Reshaping a nanobody against a plasmid maintenance system killer

The starting design is a 112-residue nanobody that sits against a short helix near the N-terminus of its target, the plasmid maintenance system killer protein from Robiginitomaculaceae. Every structure and binding outcome here is computed, and none is measured.

Target sequence: MKIESIKSKPLKLLILKDDDRLLPQAHRKKIRRIIRALMSMRTIQDFLDIPKGRPHRLKGARSNTYAITVYANWRITFVYHEDDHSIHILDFEDYH

Starting nanobody: EVQLVESGGGLVQAGGSLRLSCVASGIGPNLEGMAWYRQPPGNERDWVATIYPKLTGYADSVKGRFTVSRDNAKNTLYLQMNSLEPEDTATYYCWDRKRNIWGQGTLVTVSS

Here is the predicted structure of the unmutated complex.
Amino acid sequence: MKIESIKSKPLKLLILKDDDRLLPQAHRKKIRRIIRALMSMRTIQDFLDIPKGRPHRLKGARSNTYAITVYANWRITFVYHEDDHSIHILDFEDYH
Amino acid sequence: EVQLVESGGGLVQAGGSLRLSCVASGIGPNLEGMAWYRQPPGNERDWVATIYPKLTGYADSVKGRFTVSRDNAKNTLYLQMNSLEPEDTATYYCWDRKRNIWGQGTLVTVSS
């Protein structure tokens, strides 16, 4: 899937500059693996089939947003556009 | 074996333009990121621009003036530099993220 926009500064630095300094040290490898997977996947079903991190679509007001847990309450999230299989507003957020 | 070779650097007056090229040899199409960095005289290497197949990003200091592009058929990365300023004076390097390899650099000097 193609990444069209990135909201998260830590993810932007990782993706554009290969700089993981703003990411939690203990989870940098996992975050890198998830990002690489997102770039290689063809459809949202490939994302939902990831066996770890409870990948799912959010409910309610954010129902066009997908999430996968990295650790504790911290998730990688994005808005998925089905018509061109694109990822928007890629974020790394503390979800409460 | 993989090599990156930059070219297109030189002396240019402020307000001018240059196009840098980075030719990759010994590799197929790079599906991951490539980037331009620059090292001003006496300073550390700074990020300039990054390109992925479907994503580009620029340092704030060059946004709107510089454009990164690539030609996969020629295995070539480009940096179009417009409206050059004296602070753009640096050695410019291309970088292959997947292989963590750098080119030798090409010097750009912008005179006022």

Residues are numbered sequentially along each chain, not by an antibody scheme. The nanobody hydrogen bonds to the backbone of target residues L14 through K17, using framework Y37, CDR2 residues T50 and Y52, and CDR3 residue R97. Its W47, K54, L55 and W95 add packing. Each variant makes replacements in the nanobody and is compared with the incumbent, the best design so far.

Problem: P53 in CDR2 has no steady contact with the target. What does P53G do?

Solution: The variant scores far below the incumbent, with no reliable docking position. Contacts do not explain this, though glycine may loosen a loop that proline holds in shape.

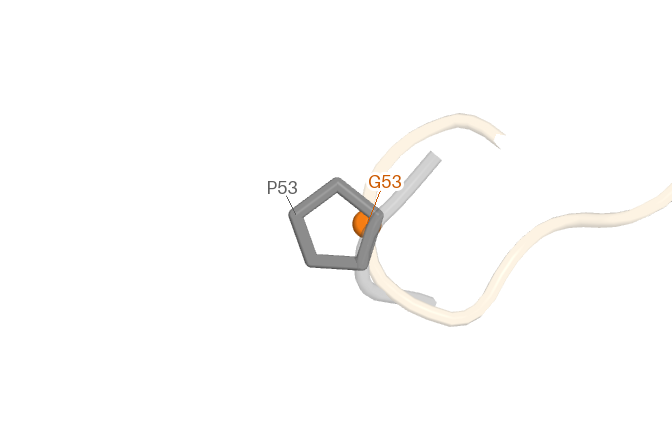
P53G is overlaid on the earlier pose with no target residue in range; close-ups show old side chains in gray, new ones in orange and target residues in blue. Each close-up shows one of several predicted models, with close polar atoms joined by dashes; the description keeps to bonds found in a majority of the models.

Problem: Y52 bonds to the backbone of target I15 and packs against I15 and M39. R97 bonds to the target backbone at L14 and I15 and forms a salt bridge with D18, near the like-charged R32. How do Y52K and R97W fare together?

Solution: Predicted affinity falls sharply, and no dependable pose emerges. Two well-connected residues change at once, so either could be responsible.

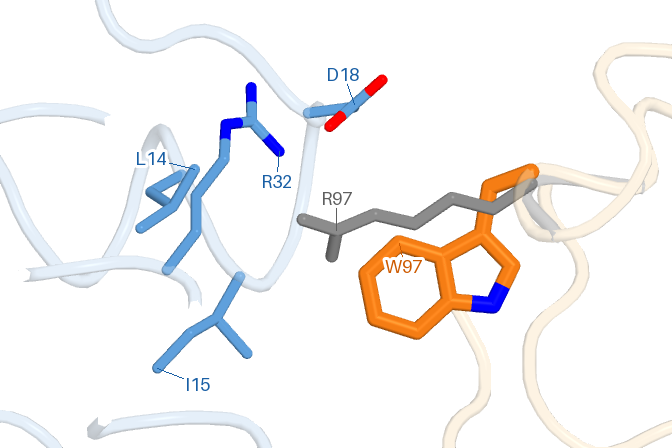
R97W is overlaid on the earlier pose beside target L14, I15, D18 and R32.

Problem: G57 in CDR2 grazes target L16, while K98 in CDR3 holds no steady contact. What follows from G57L with K98W?

Solution: The pair is predicted to bind far more weakly, and its placement is uncertain. Added bulk may obstruct docking, but this variant cannot say at which position.

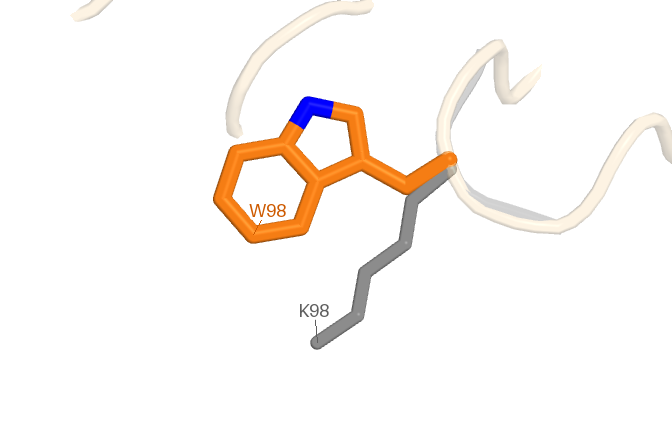
K98W is overlaid on the earlier pose, with no target residue close enough to draw.

Problem: G33 in CDR1 makes no lasting contact, and G57 just brushes target L16. What about G33F with G57L?

Solution: This variant also scores far below the incumbent and has no convincing pose. G57L is common to both pairs, suggesting little room at 57, although it is never tested alone.

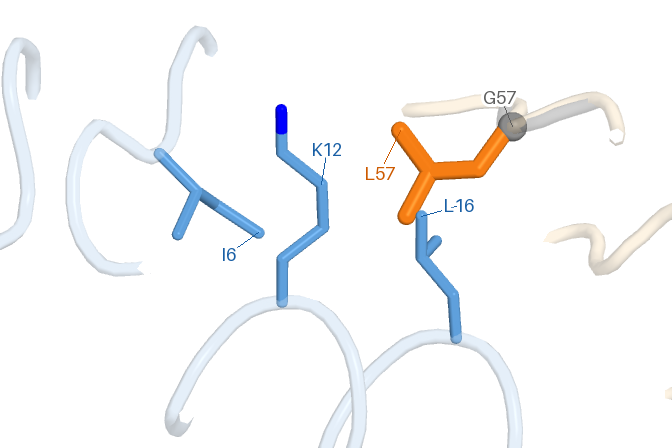
G57L is overlaid on the earlier pose near target I6, K12 and L16.

Problem: Neither G33 nor P53 steadily touches the target. How does G33F combine with P53G?

Solution: Predicted affinity rises, and this pair becomes the incumbent. F33 packs against target I15 and M39, while G53 still makes no steady contact. CDR2 rearranges its contacts: Y52 trades target I15 for I3, L55 gains target E4 and I6, and K54 stops packing on target K2. Since P53G alone scores poorly, the phenylalanine probably drives the gain by covering a hydrophobic patch. Whether G53 helps it is unknown.

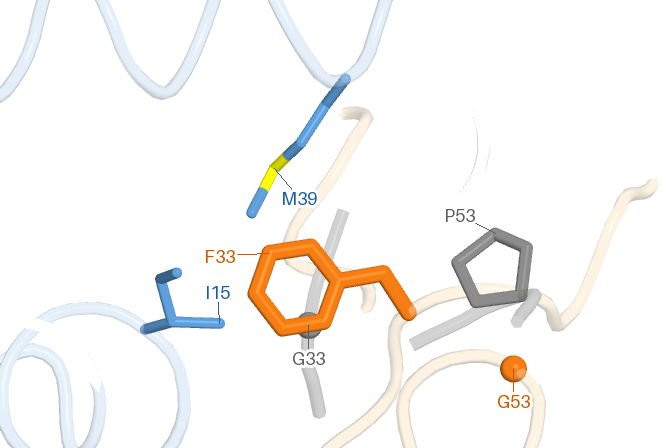
G33F and P53G are shown with target I15 and M39.

Problem: R97 now bonds to the backbone of target I15 and L16, and both packs and pairs with target D18. What is the effect of R97K?

Solution: The variant is predicted to bind much more weakly. K97 only skims target I15 and D18, Y37 loses its bond to target K17, and W95 no longer packs on D18. Charge alone seems insufficient: arginine's broad guanidinium group can engage backbone oxygens and a carboxylate together, which lysine does less readily.

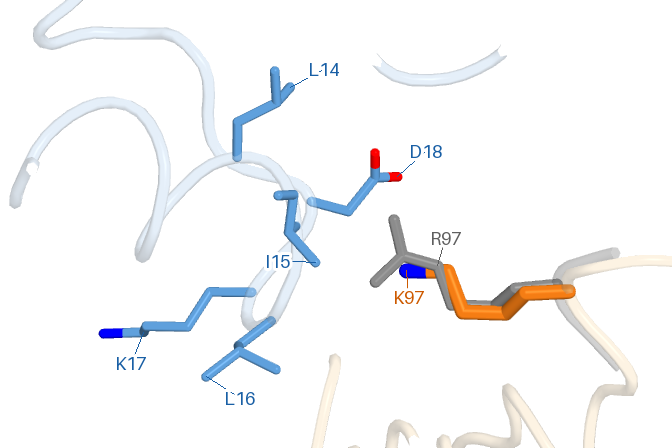
R97K is shown beside target L14, I15, L16, K17 and D18.

Problem: Y52 packs on target I3 and M39 and bonds to the I3 backbone, while R97 engages target I15, L16 and D18. Where do Y52L and R97P lead?

Solution: Predicted affinity drops steeply, leaving no trustworthy pose. Neither new side chain can donate a hydrogen bond, and proline may also distort CDR3, but their effects cannot be separated.

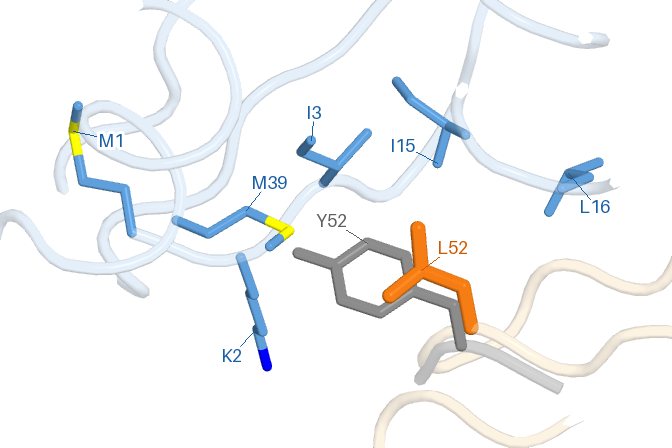
Y52L is shown among target M1, K2, I3, I15, L16 and M39.

Problem: L55 rests against target E4 and I6, and T56 lightly touches target L16. What happens with L55A and T56S?

Solution: The pair scores far below the incumbent, without a settled binding position. Losing leucine's packing is a plausible cause, though threonine's methyl group could also support the loop.

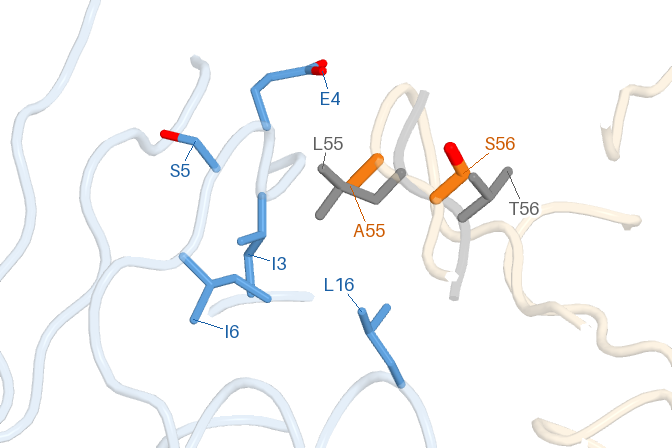
L55A and T56S are shown near target I3, E4, S5, I6 and L16.

Problem: K98 still has no steady partner on the target. How does K98W fare alone?

Solution: It is predicted to bind more tightly and joins F33 and G53 in the incumbent. W98 packs against target R36 and M39, and its backbone hydrogen bonds to R36. A broad indole ring likely suits these long side chains better than a lysine, whose charge matches the arginine's. The earlier result with K98W may therefore reflect G57L or the different parent design.

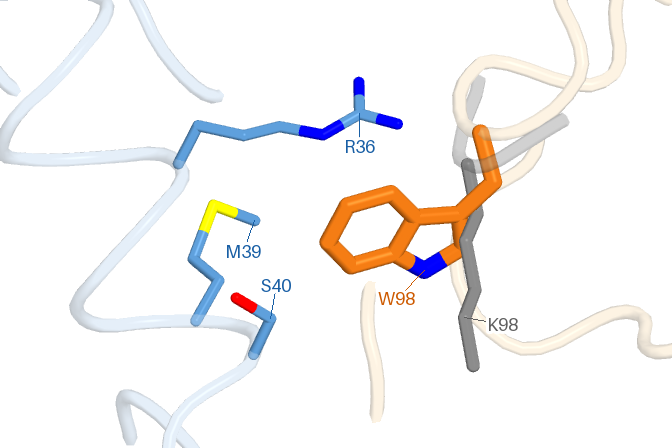
K98W is shown with target R36, M39 and S40.

Problem: Y52 lies against target I3 and M39. What does Y52K do by itself?

Solution: Predicted affinity falls a long way, and the docking becomes uncertain. Lysine probably fits badly because it swaps a flat ring for a flexible, charged chain among hydrophobic neighbors.

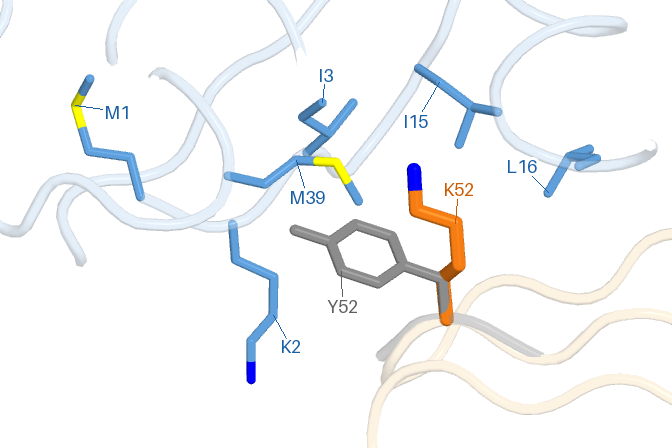
Y52K is overlaid on the earlier pose among target M1, K2, I3, I15, L16 and M39.

Problem: Y52 packs on target I3 and M39, and G57 grazes target L16. How does Y52K behave alongside G57T?

Solution: The variant again scores far below the incumbent, with no reliable pose. Y52K is enough to cause that, so all we learn of G57T is that it offers no rescue.

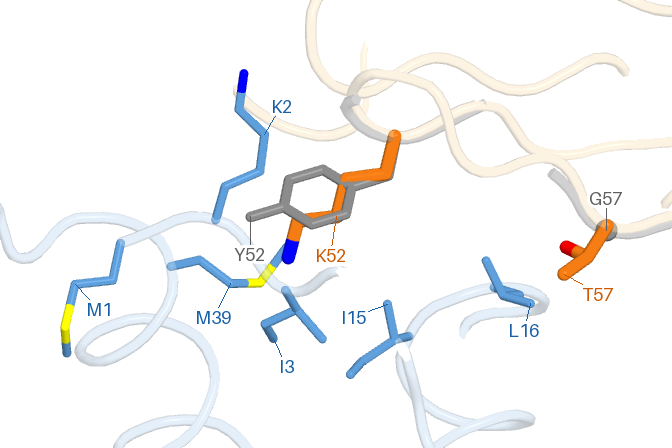
Y52K and G57T are overlaid on the earlier pose with target M1, K2, I3, I15, L16 and M39.

Problem: Y52R offers a different side chain to the same target pair, I3 and M39. What is the result?

Solution: Binding is predicted to be far weaker, and no firm pose appears. Arginine has a flat end, but it too would bring charge into a hydrophobic site.

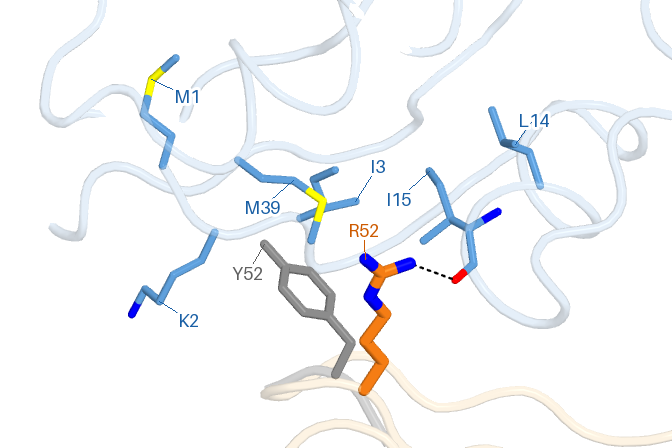
Y52R is shown among target M1, K2, I3, L14, I15 and M39.

Problem: Beside Y52 and its packing on target I3 and M39, K54 makes glancing contact with target E4. What comes of Y52E with K54L?

Solution: Predicted affinity falls heavily, with no dependable placement. Negative charge at 52 may be as unsuitable as positive, though K54L prevents a clean reading.

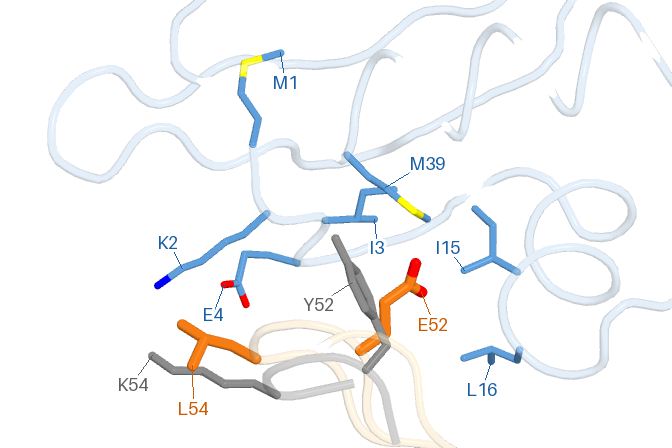
Y52E and K54L are shown near target M1, K2, I3, E4, I15, L16 and M39.

Problem: Y52F removes the hydroxyl from the ring that meets target I3 and M39. How does it compare?

Solution: It scores below the incumbent, though less severely than the charged replacements. F52 packs on target I3, I15 and M39. R97 shifts a backbone bond from target L16 to L14 and comes near the like-charged target R32. The ring seems to do much of the work, while the hydroxyl, which bonds to the I3 backbone in some models, may fine-tune the seating.

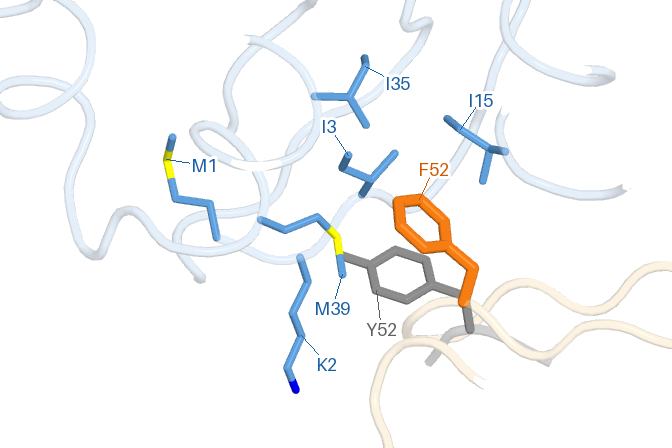
Y52F is shown with target M1, K2, I3, I15, I35 and M39.

Problem: E32 in CDR1 brushes target K2, and W95 in CDR3 packs on target D18. What do E32D and W95L do together?

Solution: The variant scores above the incumbent, and both replacements carry forward. D32 forms a salt bridge with target K2, while L95 has no steady contact. The shorter acid may position its charge better, but neither replacement is tested alone, so the credit stays unassigned.

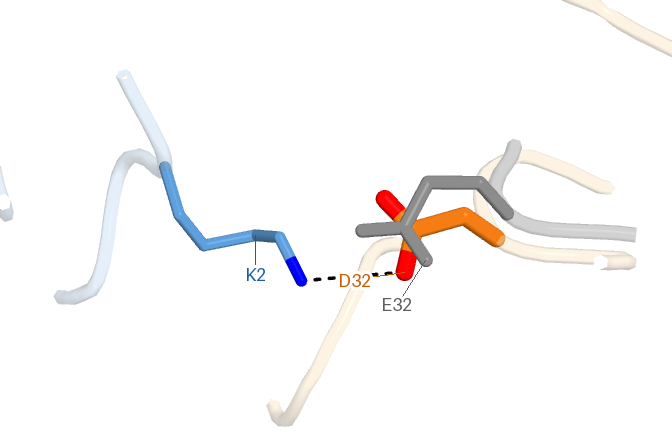
E32D is shown with target K2.

Problem: K54 still makes only light contact with target E4. What does K54T change?

Solution: Predicted affinity stays about level, and the incumbent keeps K54. T54 gains a hydrogen bond to target E4, which perhaps just offsets the lost attraction between opposite charges.

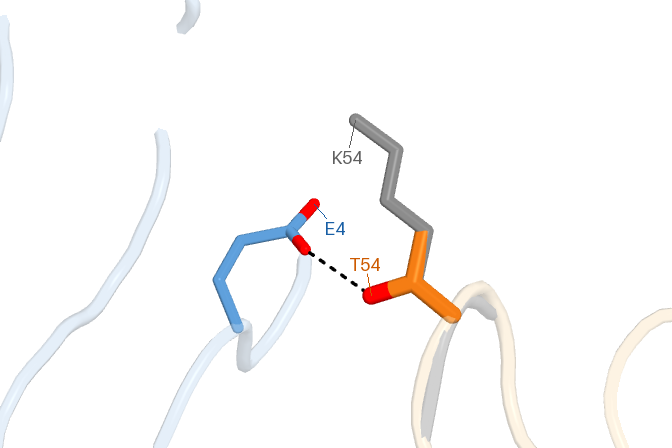
K54T is shown with target E4.

Problem: F33 packs on target I15 and M39, and W98 on target R36 and M39. How do F33V and W98N fare?

Solution: The pair is predicted to bind much more weakly. V33 hardly reaches its target partners, and N98 holds no steady contact. The D32 salt bridge also disappears, as do W47's bond and packing with target L16. Removing both rings probably unseats the wider interface, though the share of each is unknown.

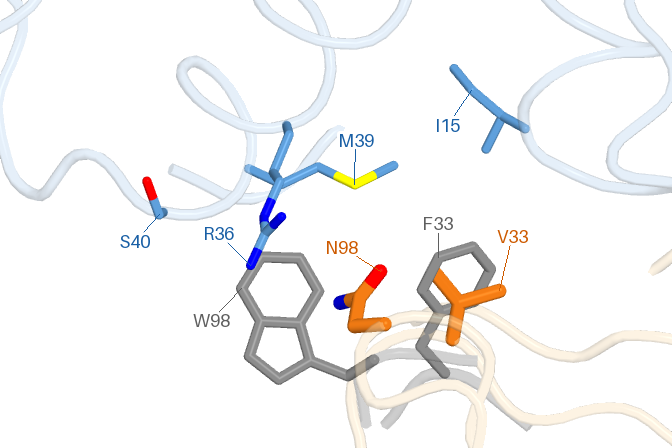
W98N and F33V are shown with target I15, R36, M39 and S40.

Problem: K54 skims target E4, while R97 bonds to the target backbone at I15 and L16 and pairs with D18. What is the outcome of K54M with R97I?

Solution: The variant scores far below the incumbent. M54 still only skims target E4, and I97 makes no steady contact. Losing the arginine is the likelier cause, given that even R97K scores poorly and position 54 tolerates threonine.

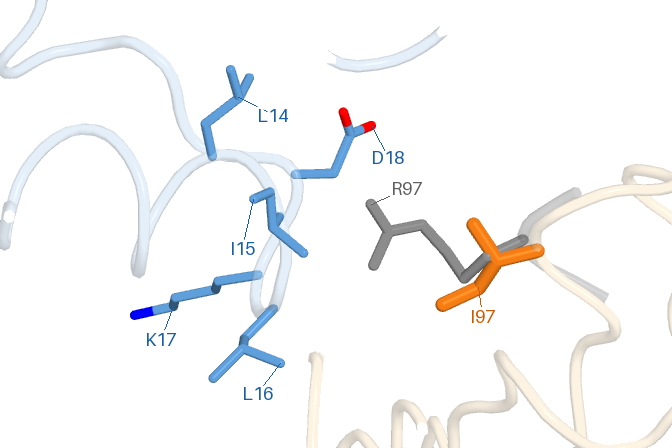
R97I is shown beside target L14, I15, L16, K17 and D18.

The best design overall carries E32D, G33F, P53G, W95L and K98W. It is predicted to bind far more tightly than the start, and its interface is modelled with confidence.

Final nanobody: EVQLVESGGGLVQAGGSLRLSCVASGIGPNLDFMAWYRQPPGNERDWVATIYGKLTGYADSVKGRFTVSRDNAKNTLYLQMNSLEPEDTATYYCLDRWRNIWGQGTLVTVSS

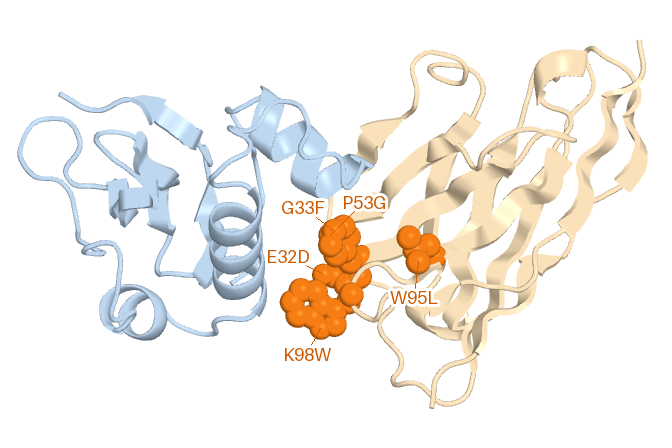
The final complex shows the target in pale blue, the nanobody in pale orange and the changed side chains as orange spheres.

The predictions favor a binder that grips the backbone of the target's short helix and surrounds target M39 with aromatic rings. Arginine at nanobody position 97 bonds to target I15 and L16 and pairs with D18, while W47 and T50 bond to and pack on target L16. Among the rings, F33 covers target I15 and M39, Y52 meets I3 and M39, and W98 spans R36 and M39. Tyrosine is preferred to phenylalanine at 52.

Along the target's N-terminal stretch, the favored design places a short acid at 32 for target K2 and a leucine at 55 for target E4 and I6. Position 54 accepts lysine or threonine, and 95 needs no steady contact. The predictions argue against charge at 52, replacing R97 even with lysine, and shrinking the rings at 33 and 98 together. More tentatively, since the evidence comes from paired replacements, they discourage trimming L55 and T56 or adding bulk at G57.